# Fitting a nanobody to a Patescibacteria PIN domain

This site on a PIN domain-containing protein from the Patescibacteria group poses a mixed chemical problem. Its helices and loops present tyrosines and aliphatic side chains beside acids and lysines, so a binder has to cover greasy surface without leaving polar groups stranded from water. Every structure and binding outcome here comes from computer prediction, and none has been measured.

Target sequence: MMKLYLDNSFLNRPFDNPNVVQNRLEAEILFLILRLVRERKVILVNSAMIEYENSLNPFPERKAFIKEFLKNSKIYQNVDEEIYFEAKRIVKKFKIKPIDALHLATAIKAKVDYFITCDYNLVRKFKGKLKVITPLNFLREYEKYKN

Starting nanobody: QVQLVESGGGLVQAGGSLRLSCAASGNFILFRGRGWYRQTPGSQRELVATIFTFLDDDAGNTNYVDSVKGRFTISGDNAKNTVYLQMSSLKPEDTAVYYCNLVTFSRSGSGFQNYWGQGTQVTVSS

In silico complex, binder last:
Amino acid sequence: MMKLYLDNSFLNRPFDNPNVVQNRLEAEILFLILRLVRERKVILVNSAMIEYENSLNPFPERKAFIKEFLKNSKIYQNVDEEIYFEAKRIVKKFKIKPIDALHLATAIKAKVDYFITCDYNLVRKFKGKLKVITPLNFLREYEKYKN
Amino acid sequence: QVQLVESGGGLVQAGGSLRLSCAASGNFILFRGRGWYRQTPGSQRELVATIFTFLDDDAGNTNYVDSVKGRFTISGDNAKNTVYLQMSSLKPEDTAVYYCNLVTFSRSGSGFQNYWGQGTQVTVSS
Repeated sequence: MMKLYLDNSFLNRPFDNPNVVQNRLEAEILFLILRLVRERKVILVNSAMIEYENSLNPFPERKAFIKEFLKNSKIYQNVDEEIYFEAKRIVKKFKIKPIDALHLATAIKAKVDYFITCDYNLVRKFKGKLKVITPLNFLREYEKYKN
Repeated sequence: QVQLVESGGGLVQAGGSLRLSCAASGNFILFRGRGWYRQTPGSQRELVATIFTFLDDDAGNTNYVDSVKGRFTISGDNAKNTVYLQMSSLKPEDTAVYYCNLVTFSRSGSGFQNYWGQGTQVTVSS
């Protein structure tokens, strides 16, 4: 069963400007993933990095929504020394900022099948084995998988 | 155990500048998220600025609330376990108690450990 790591850029998407069509589409894909998680067709992975970044969210309703969303996770990945050193390697190799590198390293340790982000620069910069993709590309991959 | 000591607050005229400092006691193992928050009476504590770094690196991810962008700068000195908030072009709306925040990770702990200072008053007169 497919394991999914959704970063905070994606988890916040329902609150972004709805007049931007891509924001609406990506929010709809987030809610599709929630349905798939509840139907036990995919596994949601939560982590210490997702919770830390959400704690910095200045909007109480967004913070609360993301907390409730993450209650649907069955896997929680804490950060450890292995993740820390992997994140440092990612920063050096791909010039990715420390928080993003820690997210990637955490997802690698949790052995997720997809890291799903709305941060296009992250998708472009990371060239490691972990599959870092956009919500739309995940939808395309999932449609192939279920068939 | 971690203690946070803020300094640099006070009274300043609108348009003026202040530099807040927050010194942390203790050793940190892997990385730290540091920040400044502010609060006025009757309101929730709000984020002002954060900086996230690996333990031995002063450069890192910074983030600012829109109302302070271009006026405030967060920076760190990891050798002194200190975070700074340089505040420029101060407005009366910046009047608040400013709190230092530290989020850190120990080798043996689970999740992040979250620490707060006691706060320092910043008052901007018109």

Numbering runs sequentially along each chain and follows no antibody scheme. Each mutant is built on, and compared with, the working design, meaning the best one so far.

## 1. Phe105Gly

Phe105, in the nanobody's CDR3, rests against target Val79. With glycine here, the mutant is predicted to bind far worse. It has no reliable docked position to inspect, but losing the ring plausibly removes a hydrophobic support.

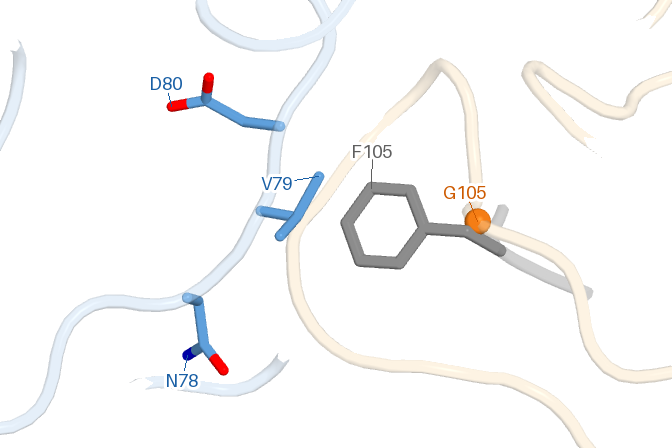
Phe105Gly near target Asn78, Val79 and Asp80, with the old side chain gray, the new residue orange and target residues blue. Each close-up shows one of several predicted models, with close polar atoms joined by dashes; the discussion ignores those that don't recur across predictions.

## 2. Leu55Ala

In CDR2, Leu55 only grazes target Tyr84. Trimming it to alanine gives a mutant predicted to bind better, which becomes the working design. Ala55 still just brushes Tyr84, while the binder's Leu47 gains contact with target Leu56. A small shift in seating may be responsible, since the local contact explains little.

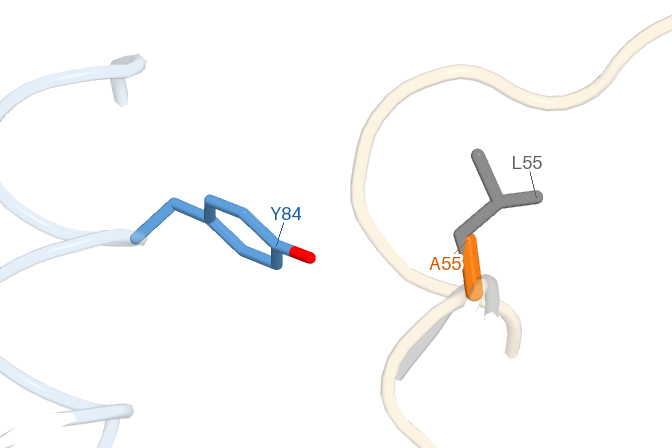
Leu55Ala beside target Tyr84.

## 3. Leu30Val

Leu30 of CDR1 lies across target Glu81 and Tyr84. The valine mutant is predicted to bind much worse. Val30 keeps Tyr84 but no longer reaches Glu81, suggesting that a short side chain branched close to the backbone fits this surface poorly.

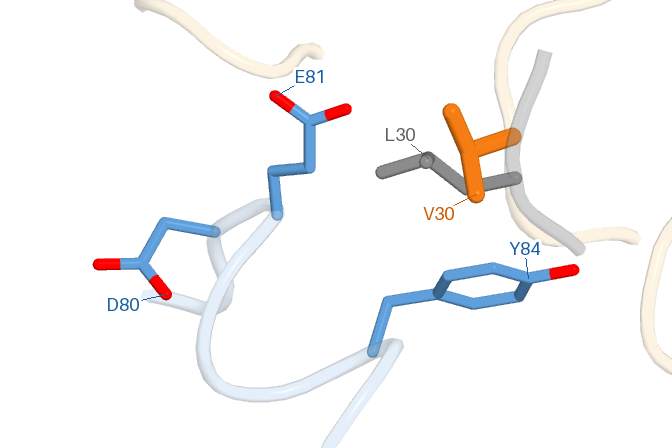
Leu30Val with target Asp80, Glu81 and Tyr84.

## 4. Thr50Ile

The binder's Thr50 sits against target Leu56. Isoleucine leaves predicted binding about the same and is not carried forward. It keeps that contact while nearby rings trade partners: binder Phe52, for instance, gains target Leu56 but loses Pro98 and Leu102. The gains and losses may cancel.

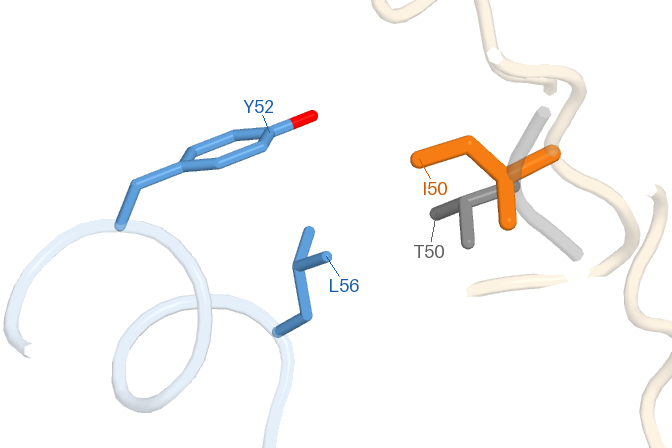
Thr50Ile near target Tyr52 and Leu56.

## 5. Gly111Ala

Gly111 in CDR3 makes glancing contact with target Asn78. Given a methyl group here, the nanobody is predicted to bind worse. Alanine engages Asn78 no further, and binder Leu47 comes away from target Leu56. Perhaps the loop needs glycine's backbone freedom.

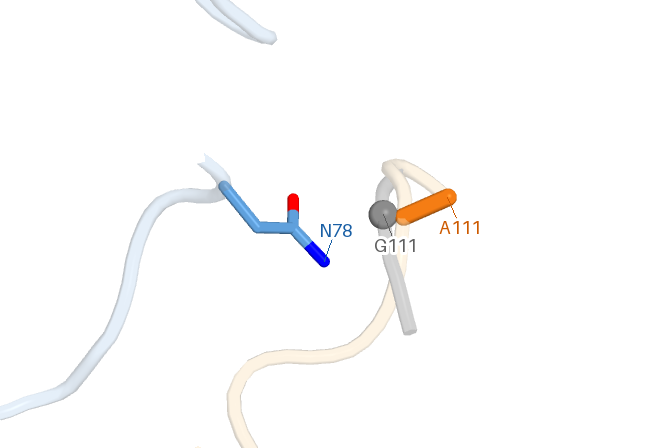
Gly111Ala beside target Asn78.

## 6. Gly33Thr

Gly33 in CDR1 scarcely reaches target Tyr52. The threonine mutant is predicted to bind far better and becomes the working design, with Ala55 retained.

Thr33 hydrogen-bonds to Tyr52 through both backbone and side chain, and leans on target Leu56. Its hydroxyl and methyl seem well matched to a tyrosine beside a leucine. The surroundings also resettle, which may contribute. Binder Phe31 leaves target Val79 for Met49 and Tyr52, binder Leu30 exchanges target Glu81 for Asp80, and binder Leu47 releases Leu56.

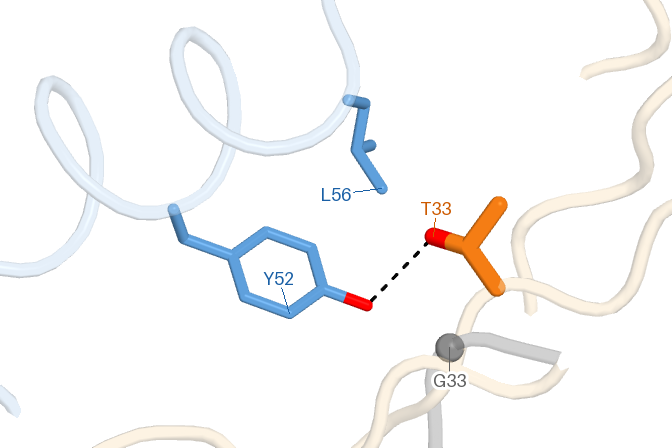
Gly33Thr with target Tyr52 and Leu56.

## 7. Leu30Arg

Binder Leu30 now touches target Asp80 and Tyr84. With arginine in its place, the design is predicted to bind far worse. Arg30 retains only Tyr84 and forms no salt bridge with the nearby acids, while framework Asn61 loses its packing against target Lys97 and Ile99. An unpartnered charge probably sits badly here.

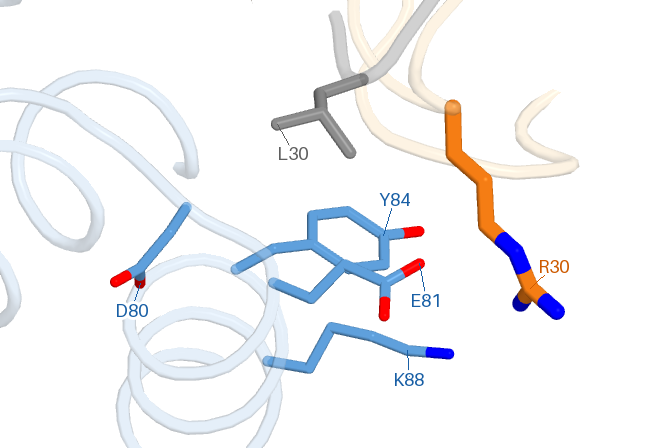
Leu30Arg among target Asp80, Glu81, Tyr84 and Lys88.

## 8. Leu30Gly

This mutation removes the same leucine's side chain from between target Asp80 and Tyr84. The result is predicted to bind worse. The Gly30 backbone hydrogen-bonds to Tyr84, but binder Gly109 loses its backbone bond to target Asn78. The new bond may partly offset the missing packing, which would explain a milder penalty than with valine or arginine.

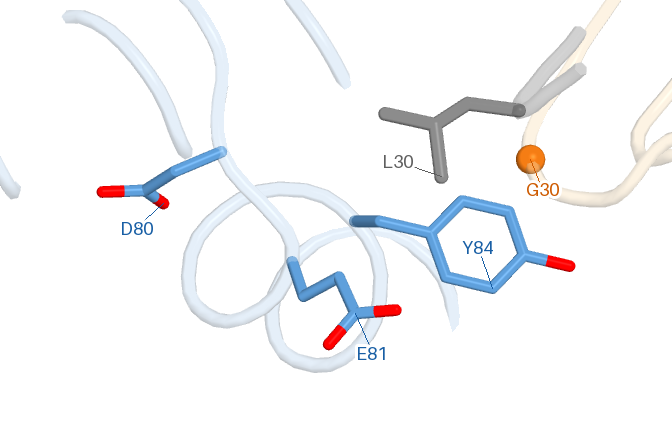
Leu30Gly near target Asp80, Glu81 and Tyr84.

## 9. Arg107Gly

Arg107 in CDR3 lies along target Glu81 and forms a salt bridge with it. Cut back to glycine, the mutant is predicted to bind worse. Gly107 merely skims target Val79, and binder Leu30 and Gly109 lose their respective contacts with target Asp80 and Asn78. The likely cost is a polar attachment lost with nothing to replace it.

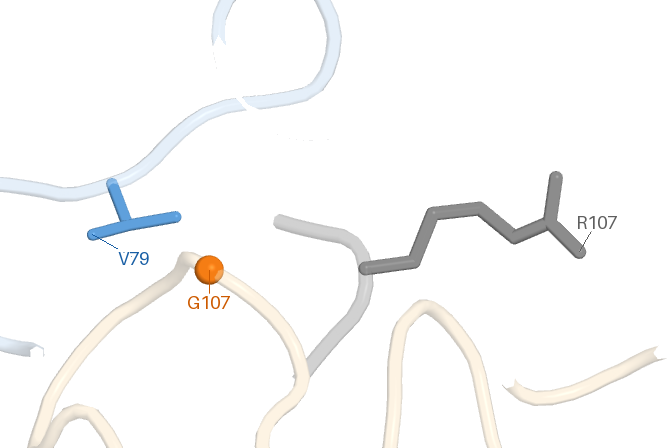
Arg107Gly near target Val79, with the old binder laid onto the new pose.

## 10. Arg107Gln

Here neutral glutamine replaces the arginine paired with target Glu81. Predicted binding is essentially unchanged, and the working design keeps arginine. Binder Leu30 and Gly109 suffer the same losses as in the glycine mutant, but the Gln107 backbone hydrogen-bonds to target Asn78. The salt bridge therefore looks replaceable by another polar contact.

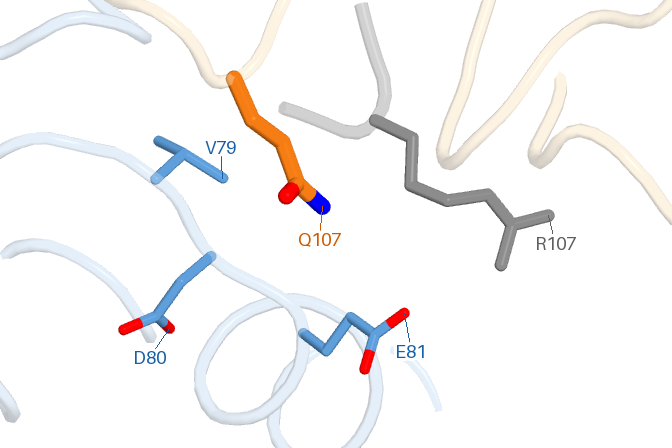
Arg107Gln near target Val79, Asp80 and Glu81, with the old binder superimposed on the new pose.

## 11. Thr104Tyr

Thr104 of CDR3 sits at the fringe of target Tyr52. A tyrosine here is predicted to make the nanobody bind worse. The larger ring engages Tyr52 no better, binder Phe105 loses contact with that residue, and binder Leu30 leaves target Asp80. The added bulk appears to disturb other contacts for no return.

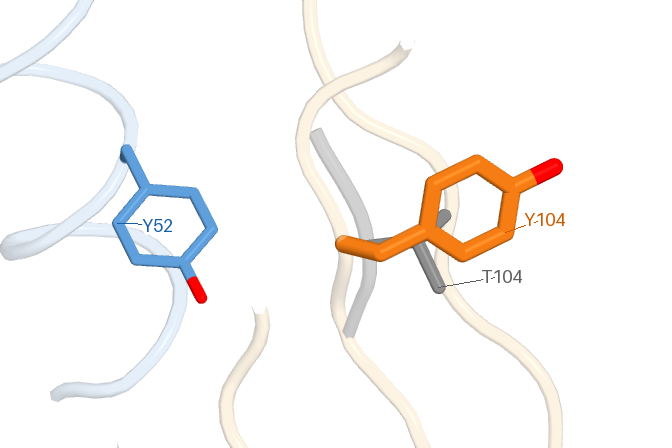
Thr104Tyr beside target Tyr52.

## 12. Phe31Thr

Phe31 in CDR1 nestles among target Met49, Tyr52 and Leu102. The threonine mutant is predicted to bind much worse. Thr31 touches target Tyr84 instead, and binder Thr33, though now packed against Tyr52, loses its backbone bond there and its contact with target Leu56. The ring probably both fills a hydrophobic recess and positions CDR1.

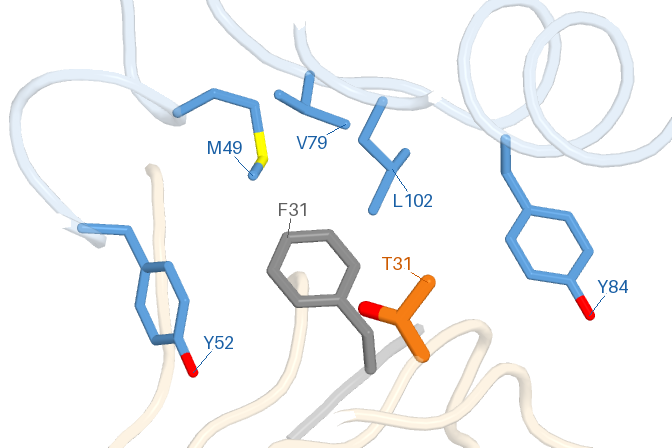
Phe31Thr with target Met49, Tyr52, Tyr84 and Leu102.

## 13. Val103Gly

Val103 in CDR3 presses against target Tyr52 and Leu56, and its backbone hydrogen-bonds to that tyrosine. With glycine, the design is predicted to bind far worse, and no dependable complex emerges. Valine may supply both packing and the stiffness that aims the backbone bond.

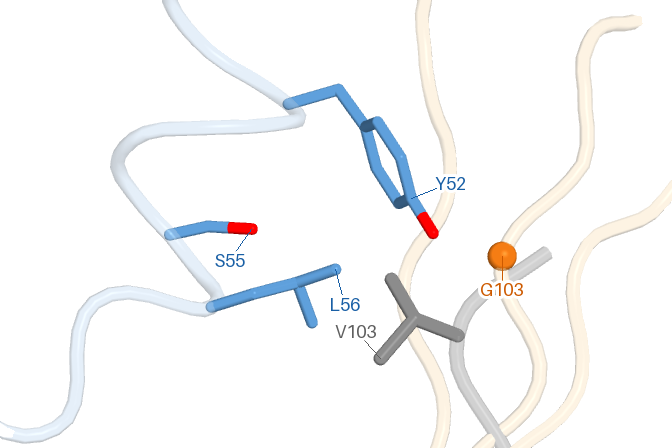
Val103Gly near target Tyr52, Ser55 and Leu56.

## 14. Phe31Leu

Leucine offers an aliphatic substitute for the binder ring that contacts target Met49, Tyr52 and Leu102. This mutant is predicted to bind far worse. Its placement is too uncertain to read contacts from, but hydrophobicity alone seems insufficient without phenylalanine's size and flat face.

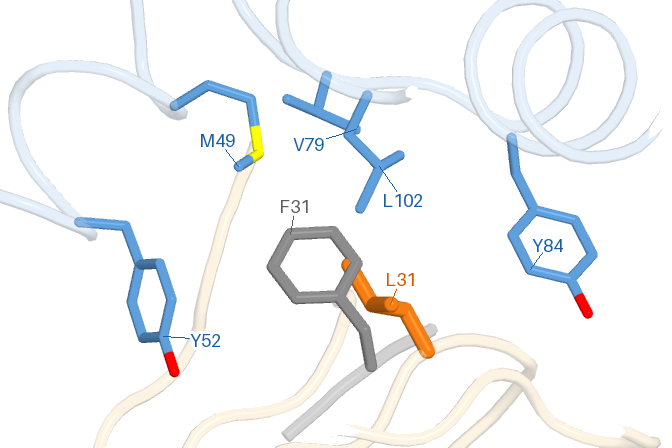
Phe31Leu among target Met49, Tyr52, Val79 and Leu102.

## 15. Phe105Val

In the working design, Phe105 spans target Ala48, Tyr52 and Val79. Substituting valine yields a nanobody predicted to bind much worse. Val105 holds only Tyr52, and binder Asn61 loses its packing against target Ile99. Together with the glycine mutant, this suggests that the position needs a large side chain's reach.

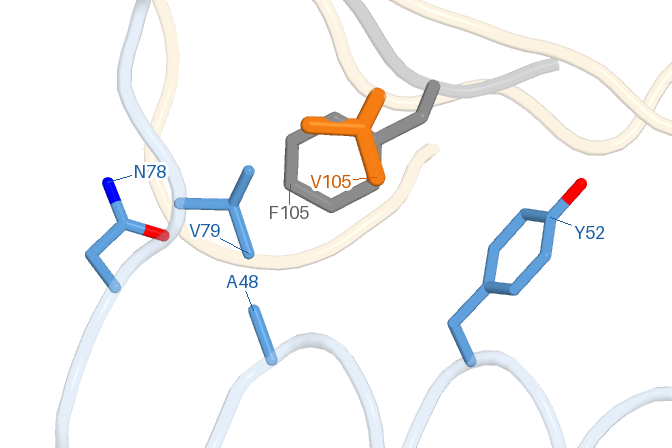
Phe105Val with target Ala48, Tyr52, Asn78 and Val79.

## 16. Phe31Tyr

This mutation adds a hydroxyl to the binder ring lodged by target Met49, Tyr52 and Leu102. The mutant is predicted to bind far worse and cannot be placed with confidence. The hydroxyl may lack room or a hydrogen-bonding partner in these largely nonpolar surroundings.

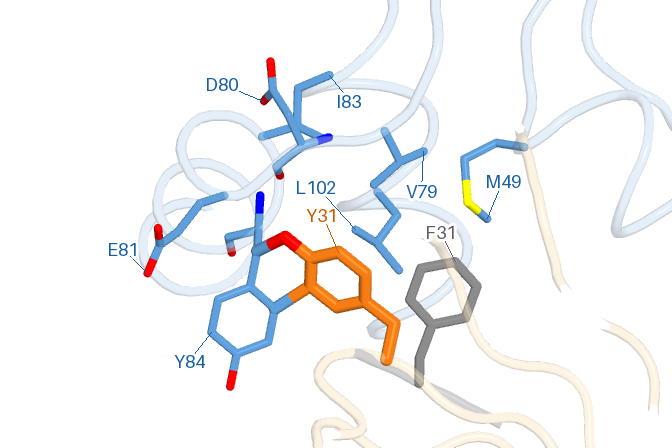
Phe31Tyr near target Met49, Val79, Ile83, Tyr84 and Leu102.

## 17. Leu30Phe

An aromatic ring replaces the CDR1 leucine touching target Asp80 and Tyr84. The mutant is predicted to bind better and takes over as the working design. Phe30 keeps those partners and adds target Val79 and Glu81, although binder Gly109 loses its bond to target Asn78. A broad, uncharged face apparently covers this patch as valine, arginine and glycine cannot.

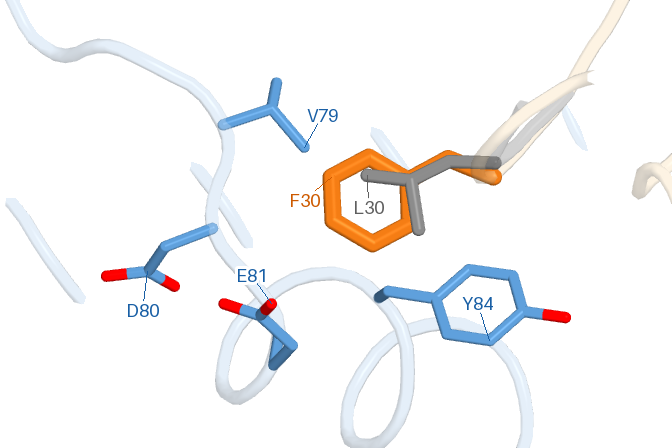
Leu30Phe with target Val79, Asp80, Glu81 and Tyr84.

## 18. Asp56Gly

Asp56 in CDR2 hydrogen-bonds to target Tyr84 and forms a salt bridge with target Lys88. Reduced to glycine, it gives a mutant predicted to bind far worse. Only a faint contact with Tyr84 remains, and binder Asn61 loses its hydrogen bond to the backbone of target Ile99. The carboxylate probably fastens this side of the interface.

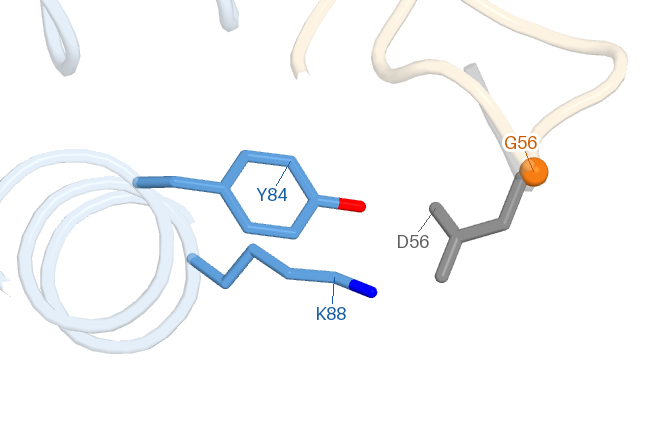
Asp56Gly beside target Tyr84 and Lys88.

## What this target wants from a binder

The best design combines Leu30Phe, Gly33Thr and Leu55Ala. It is predicted to bind far better than the starting nanobody, with a confidently modelled interface.

Final sequence: QVQLVESGGGLVQAGGSLRLSCAASGNFIFFRTRGWYRQTPGSQRELVATIFTFADDDAGNTNYVDSVKGRFTISGDNAKNTVYLQMSSLKPEDTAVYYCNLVTFSRSGSGFQNYWGQGTQVTVSS

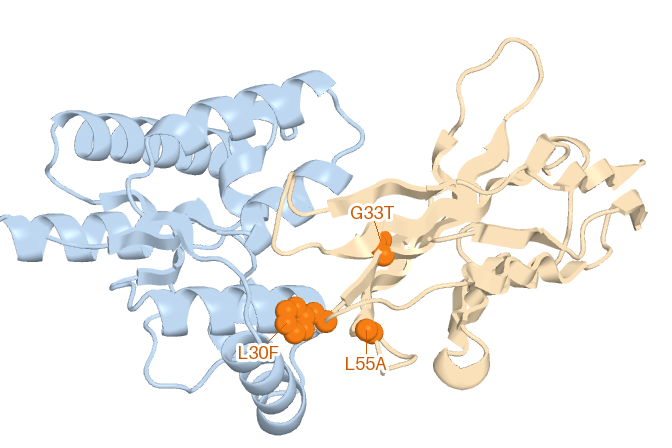
The whole final complex, with the target pale blue, the binder pale orange and the side chains that differ from the start as orange spheres.

The predictions favor an aromatic core. Binder Phe31 fits against target Met49, Tyr52 and Leu102, binder Phe105 reaches target Ala48 and Val79, and binder Phe30 covers target Val79 through Glu81 as well as Tyr84. The binder's Phe52, Phe54 and Phe112 extend this surface, and its Asn61 meets target Lys97 and Ile99, although no mutant tests these positions.

Around that core, they favor compact side chains with specific partners: binder Thr33 and Val103 combine hydrogen bonding and packing at target Tyr52 and Leu56, while the acidic binder Asp56 meets target Tyr84 and Lys88. Elsewhere in the binder, alanine is preferred to leucine at 55, position 50 accepts threonine or isoleucine, and 107 accepts arginine or glutamine.

They argue against shrinking the binder's Asp56, Val103 or Phe105, removing the side chain at 107, adding bulk at 104 or 111, and placing valine, arginine or glycine at 30. Phe31 is best left alone, since even leucine and tyrosine there are predicted to bind far worse.